The target was a bacterial DUF4242 domain-containing protein.

Target sequence: MPRYLIERDLPGAANLTTEDLAKIARTSNDAVASLGVPYTWVTSYVAGDKIYCVHEAQDAETIREHARRGGFPCTLVAEVTNEFGPQTADLMPAR

Starting antibody Fv, numbered sequentially along each chain: VH: EVQLVQSGAEVKKPGESLKISCKGSGYVSPFDWIGWVRQMPGKGLEWMGIINLFLGAPRYSPSFQGQVTISADKSITTAYLQWSSLKASDTAMYYCARVDHKYGPWALALWGQGTLVTVSS VL: DIVMTQTPLSSPVTLGQPASISCRSSQSLQAPDGVNFLSWLQQRPGQPPRLLIYEASNRFSGVPDRFSGSGAGTDFTLKISRVEAEDVGVYYCMQTYNSLITFGGGTKVEIK

Co-folded model of the target and the binder:
Amino acid sequence: MPRYLIERDLPGAANLTTEDLAKIARTSNDAVASLGVPYTWVTSYVAGDKIYCVHEAQDAETIREHARRGGFPCTLVAEVTNEFGPQTADLMPAR
Amino acid sequence: EVQLVQSGAEVKKPGESLKISCKGSGYVSPFDWIGWVRQMPGKGLEWMGIINLFLGAPRYSPSFQGQVTISADKSITTAYLQWSSLKASDTAMYYCARVDHKYGPWALALWGQGTLVTVSS
Amino acid sequence: DIVMTQTPLSSPVTLGQPASISCRSSQSLQAPDGVNFLSWLQQRPGQPPRLLIYEASNRFSGVPDRFSGSGAGTDFTLKISRVEAEDVGVYYCMQTYNSLITFGGGTKVEIK
């Protein structure tokens, strides 16, 4: 399934407590279960006044439908076309 | 059905303070927002700012930053709009609106009835 | 700030005839996946605004099908296919791309 990066504008997000995040996670899991299609919530990051999420779904509309059911802000939905990291350098052998 | 109920009309003199309220109903989640909109007599709509009901974190329009205070009390699902010193130019209708992200980001799906504020010398 | 420009300022219309309202934004309201964050509000005389259209073309609950929204990017249109007496009021476009919401100047629809 395609992977998506999602940006959510949430002023004050840095002040969310662990208890708050648990409530948000319950809402997200319930929204996922309600969709009736394959859907994976991979992870989420709270950074400043934003939440950045990584989800996997068939298309961007499914990502937005999850957001509608959960009541989440959803401004950016972009397909992840590549991922790379420090080990990616090892794919090009030295000459 | 969720409703927003605003406090009643106000008649004030310049220099007086004022705090008006907007009370919602239902569960307050971390994604519950109330926005404030000004409409001066015979004029269009002006965005004043928003507040997260749960976090109490306001975000102001630049035109209203430092001019008003937006606050919230999540225990009674209420947002407030406050002036420390009213001016005659503050005479307007003030609406609150509750954001519902189910209709896209920042969608103002539910509106209060309005609070008329009259400031006259 | 995203500036919203509405035309016309006033639209006198014969009862039962169509009305068309234009809204332009100073920057694109379209997300990378194609969704447009443009709403239309209706304000009847003496009433608060109400949401009419969201995401450029979706009718809000209870909105009659004579109302339709279209457009993308920076150019948007609200159409009323057959104006009724209850449609008198001021119509505003509203960008919801971010939390710094901005409104168009409004278009007054009235029966002539």

Every structure and binding outcome here was computed rather than measured.

## Candidate 1

VH Leu55Gly removed a side chain that rested on target Gly12 and Leu16, and VL Phe37Gln replaced a ring lying against target Arg64 and Thr75. Together they lowered predicted affinity sharply, so the start remained the working design. The complex could not be modelled reliably, though losing hydrophobic contact on both chains was a plausible cause.

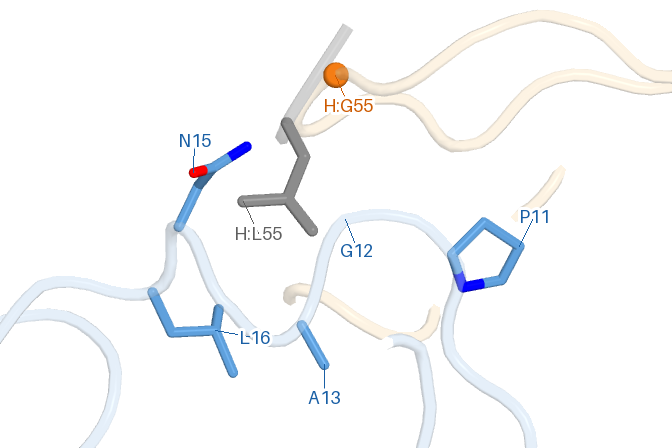
VH Leu55Gly near target Gly12 and Leu16, with the old side chain gray, the new one orange and target residues blue. Dashes in these pictures mark polar contacts in a single prediction; the text counts only contacts that most of the models share.

## Candidate 2

VH Phe54His changed a ring beside target Asp20, and VL Ala31Gln lengthened a residue that only grazed target Arg64 and Thr75. The pair made for a better predicted binder and became the working design. VH His54 hydrogen-bonded to target Asp20, and VL Gln31 to the backbone of target Thr75. Either could have helped by giving a polar group a partner that the old side chain could not supply.

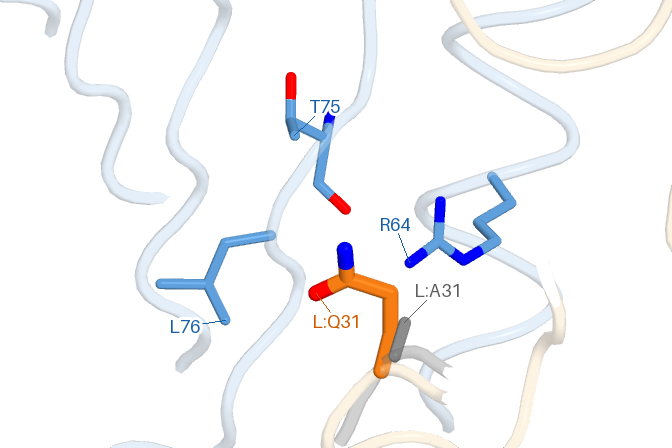
VL Ala31Gln with target Arg64, Thr75 and Leu76.

## Candidate 3

VH Phe31Ser removed a ring nestled among target Leu10, Ile24, Phe72 and Pro73. VH Arg59Lys altered a residue that touched target Pro11 and formed salt bridges with target Asp9 and Asp49. The mutations were expected to lower affinity and were dropped. Serine hardly reached the hydrophobic patch, while lysine kept the proline contact but neither salt bridge, despite its charge. Both losses probably mattered.

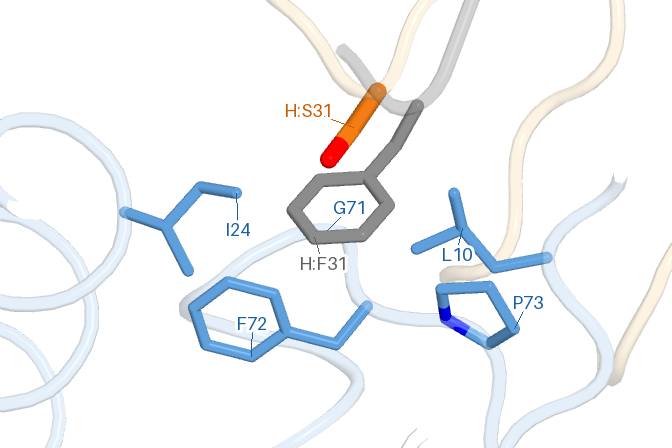
VH Phe31Ser among target Leu10, Ile24, Phe72 and Pro73.

## Candidate 4

VH Phe31Ser again took the ring from that patch, now alongside VL Tyr97Phe at a position just brushing target Thr75. The predicted advantage went to the working design. VL Phe97 stayed as peripheral as the tyrosine, whereas VH Ser31 only skimmed target Gly71, making the vacated patch the likelier cause.

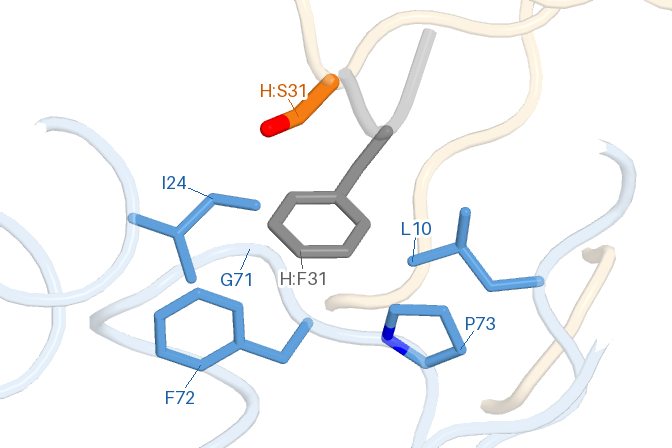
VH Phe31Ser beside target Gly71, Phe72 and Pro73.

## Candidate 5

VH Asn52Trp enlarged a residue in faint contact with target Leu10 and Pro11, and VH Leu55Phe changed one lying on target Gly12, Asn15 and Leu16. Binding was expected to fall, and neither was kept. The tryptophan covered target Leu10, Pro11, Gly12 and Leu16, while the phenylalanine sat against target Asp20. VH Pro30, Trp33 and His54 all lost contacts, suggesting that the added bulk disturbed its neighbours.

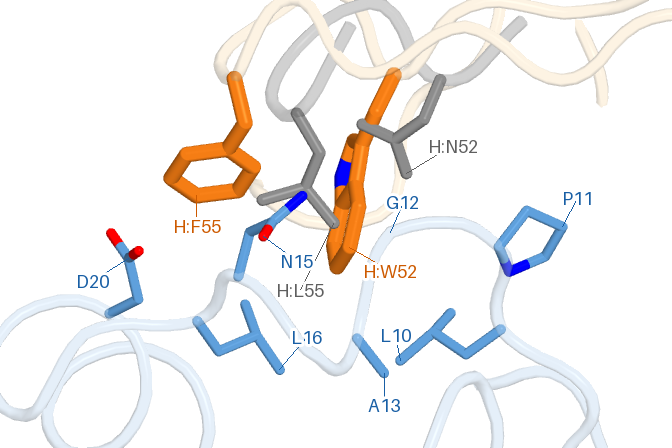
VH Asn52Trp and Leu55Phe with target Pro11, Gly12, Leu16 and Asp20.

## Candidate 6

VH Pro30Val changed a contact with target Ile24, and VH His54Phe reverted the residue bonded to target Asp20. The pair left predicted affinity about the same, and the working design stood. Valine still met target Ile24, and phenylalanine touched target Asp20 without a hydrogen bond. That bond therefore seemed dispensable, pointing to VL Gln31 as the likelier contributor in candidate 2.

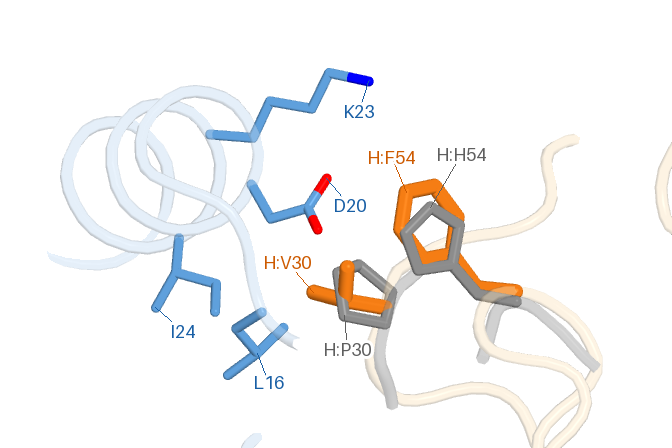
VH Pro30Val and His54Phe near target Asp20 and Ile24.

## Candidate 7

VH Lys102Ala trimmed a side chain at the edge of target Arg68, and VL Gln31Ala removed the amide bonded to the backbone of target Thr75. This made for a worse predicted binder, which was set aside. Both alanines made only glancing contact. Since the lysine had touched little, the missing backbone hydrogen bond was the more probable explanation.

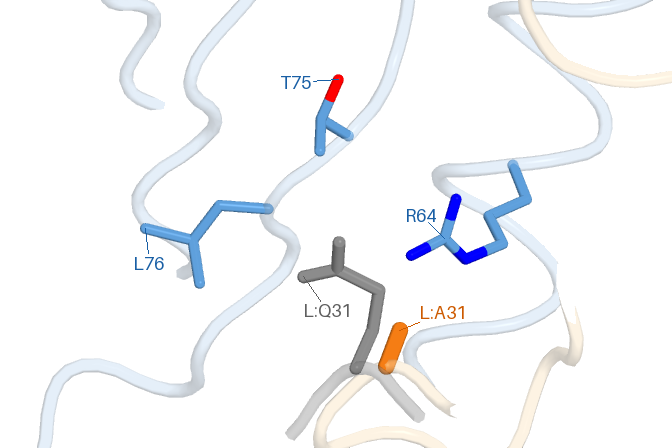
VL Gln31Ala with target Arg64, Thr75 and Leu76.

## Candidate 8

VH His101Arg replaced a ring set against target Phe72 and Pro73, and VL Ser99Asn replaced a hydrogen-bond partner of target Asp9. The mutations were expected to lower affinity greatly and were discarded. Arginine lay along target Gly71, Phe72 and Pro73, and asparagine touched target Asp9 without bonding. A long, charged side chain may have suited the nonpolar patch poorly, but the contacts did not explain so large a drop.

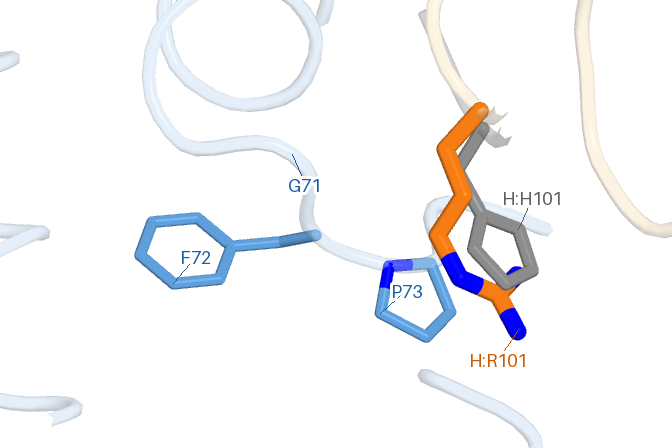
VH His101Arg against target Gly71, Phe72 and Pro73.

## Candidate 9

VH Phe31Ser, at the hydrophobic patch around target Phe72, was combined with VH Lys102Ala, at the fringe of target Arg68. In predicted binding, the working design kept the advantage. Alanine settled against target Arg68, but serine again left the patch uncovered, and VL Gln31 lost its backbone bond. Setbacks with three different partner mutations strongly suggested that VH Phe31 mattered.

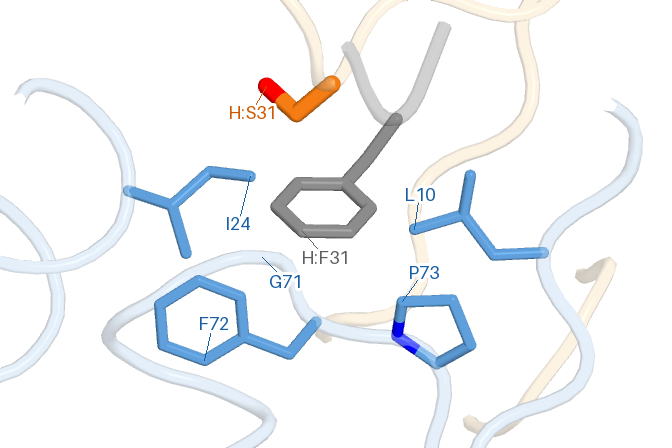
VH Phe31Ser with target Leu10, Ile24 and Phe72.

## Candidate 10

VH Phe31Tyr added a hydroxyl to the ring in the same patch, and VH Leu55Arg put a charge where leucine met target Gly12, Asn15 and Leu16. Binding was expected to fall steeply, and both were dropped. No trustworthy pose emerged. Burying polar groups at largely nonpolar sites may have been costly, though neither mutation could be blamed individually.

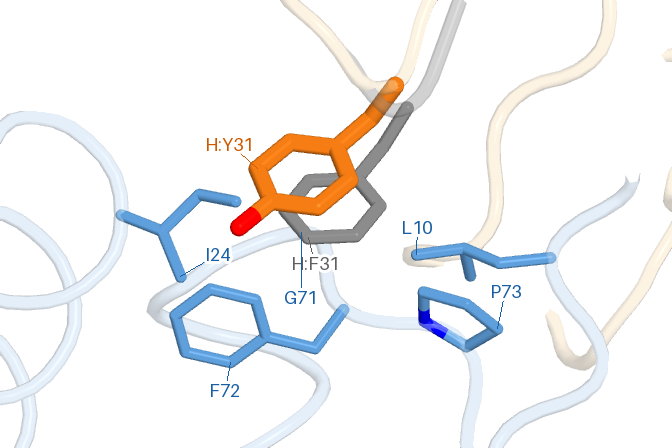
VH Phe31Tyr among target Leu10, Ile24, Phe72 and Pro73.

## Candidate 11

VH Pro30Trp enlarged the residue on target Ile24, while VH Trp33Leu shrank one spanning target Leu10, Pro11 and Pro73. The pair raised predicted affinity, and both entered the working design.

VH Trp30 reached across target Asp20, Lys23 and Ile24, and VH Leu33 retained only target Pro11. VH Asn52 and Trp106 gained hydrogen bonds to the backbone of target Pro11 and Asp9, respectively, while VH His54 lost contact with target Asp20. Broader coverage of the helix or a closer fit around target Pro11 could have accounted for the gain.

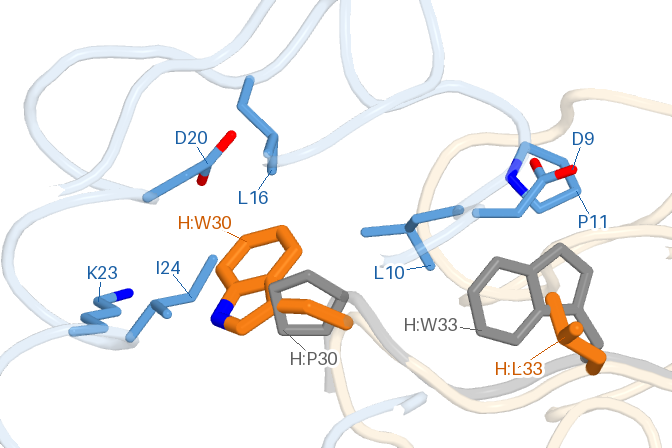
VH Pro30Trp and Trp33Leu with target Pro11, Asp20, Lys23 and Ile24.

## Candidate 12

VH Leu33Met changed a contact with target Pro11, and VH Lys102Asp reversed the charge now resting against target Arg68. They were expected to leave affinity roughly intact and were not adopted. Methionine added target Leu10, VH His54 regained its hydrogen bond, and aspartate touched target Arg68 without forming a salt bridge. Charge at VH 102 appeared to matter little.

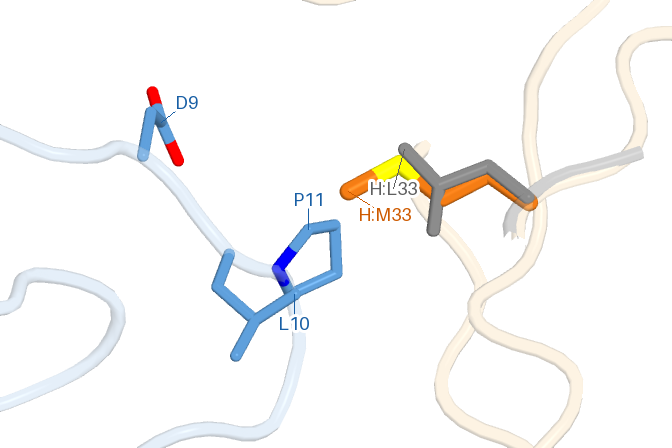
VH Leu33Met near target Asp9, Leu10 and Pro11.

## Candidate 13

VH Trp30Val shrank the residue covering target Asp20, Lys23 and Ile24, and VL Val35Trp enlarged one beside target Arg64. Predicted binding was about tied, so the working design stayed. Valine traded target Lys23 for Leu16, and the new tryptophan still lay only against target Arg64. Neither site seemed to need a large ring, although opposing effects could have cancelled.

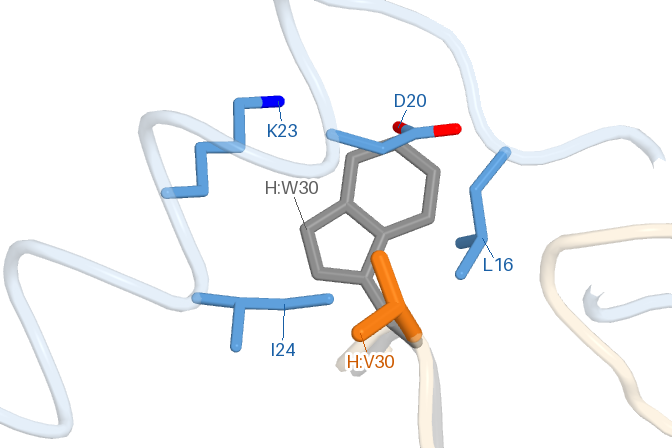
VH Trp30Val with target Leu16, Asp20, Lys23 and Ile24.

## Candidate 14

VH Arg59Pro removed the salt bridges to target Asp9 and Asp49, and VL Pro32Asn replaced a contact with target Leu76. Binding was expected to fall sharply, and neither was carried forward. The new proline touched target Pro11, while asparagine bonded to the backbone of target Val77, and VH Trp106 lost its backbone bond. As in candidate 3, the unpaired aspartates were a likely cost, and proline may also have strained the VH backbone.

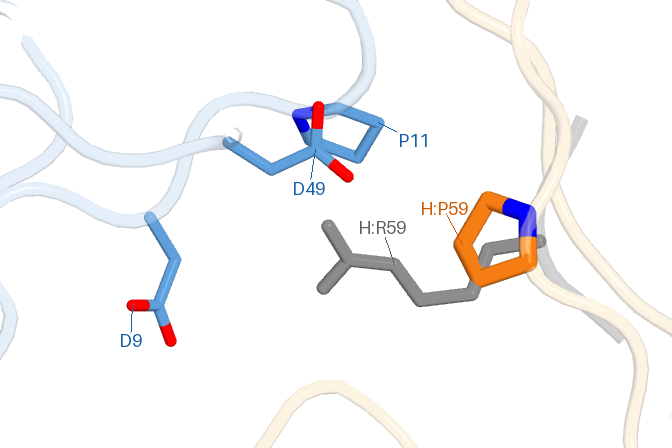
VH Arg59Pro with target Asp9, Pro11 and Asp49.

## Candidate 15

VH Trp30Val again replaced the ring over target Asp20, Lys23 and Ile24, this time with VL Ser99Tyr at a residue hydrogen-bonded to target Asp9. The pair made for a better predicted binder and was kept.

Valine sat against target Leu16, Asp20 and Ile24. Tyrosine scarcely reached target Asp9, and VH Trp106 leaned on that residue instead of bonding to its backbone. The tie in candidate 13 hinted that the tyrosine contributed, but neither mutation was tested alone, and the contacts offered no clear reason for the gain.

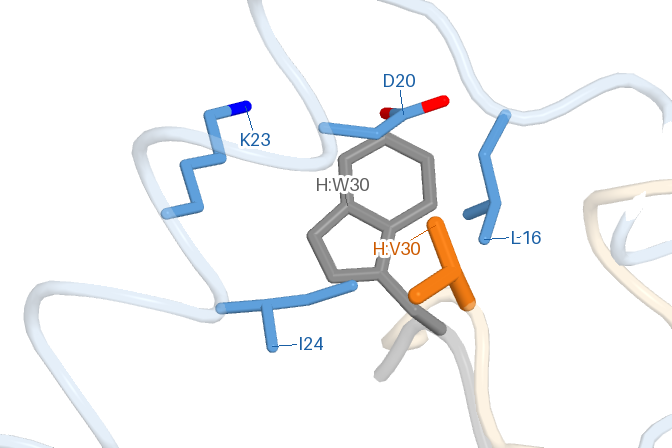
VH Trp30Val beside target Leu16, Asp20 and Ile24.

## The final design

Candidate 15 was the best overall, with far better predicted binding than the start. It carried VH Pro30Val, Trp33Leu and Phe54His, and VL Ala31Gln and Ser99Tyr.

Final sequence: VH: EVQLVQSGAEVKKPGESLKISCKGSGYVSVFDLIGWVRQMPGKGLEWMGIINLHLGAPRYSPSFQGQVTISADKSITTAYLQWSSLKASDTAMYYCARVDHKYGPWALALWGQGTLVTVSS VL: DIVMTQTPLSSPVTLGQPASISCRSSQSLQQPDGVNFLSWLQQRPGQPPRLLIYEASNRFSGVPDRFSGSGAGTDFTLKISRVEAEDVGVYYCMQTYNYLITFGGGTKVEIK

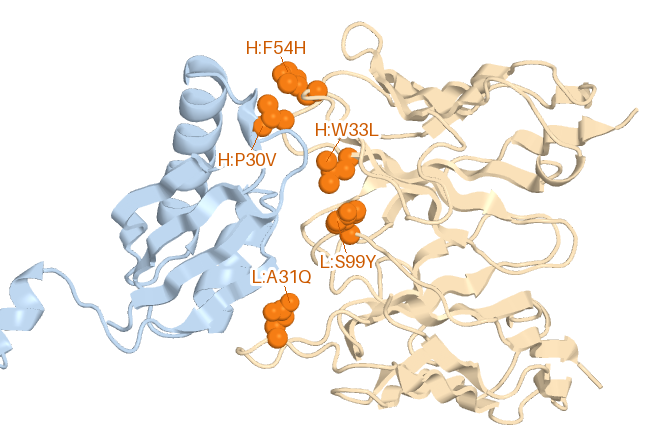
The whole final complex, with the target pale blue, the binder pale orange and side chains that differ from the start as orange spheres.

## What the predictions favored

Because mutations came in pairs, preferences at single positions remained inferences. The predictions favored phenylalanine at VH 31, filling the patch of target Leu10, Ile24, Phe72 and Pro73, with histidine at VH 101 alongside and leucine at VH 55 on target Gly12 and Leu16. The preferred polar anchors were arginine at VH 59, bridging target Asp9 and Asp49, and glutamine at VL 31, bonding to the backbone of target Thr75. VL Asp33 also paired with target Arg64 but was never varied.

VH 30 accepted valine or tryptophan, VH 33 suited a medium hydrophobic side chain, and VH 54 and 102 seemed tolerant. At VL 99, tyrosine accompanied a gain and asparagine a large loss. The predictions disfavored candidates that put small, polar or charged residues at the main hydrophobic contacts, crowded VH 52 and 55 with large rings, or replaced VH Arg59, even with lysine.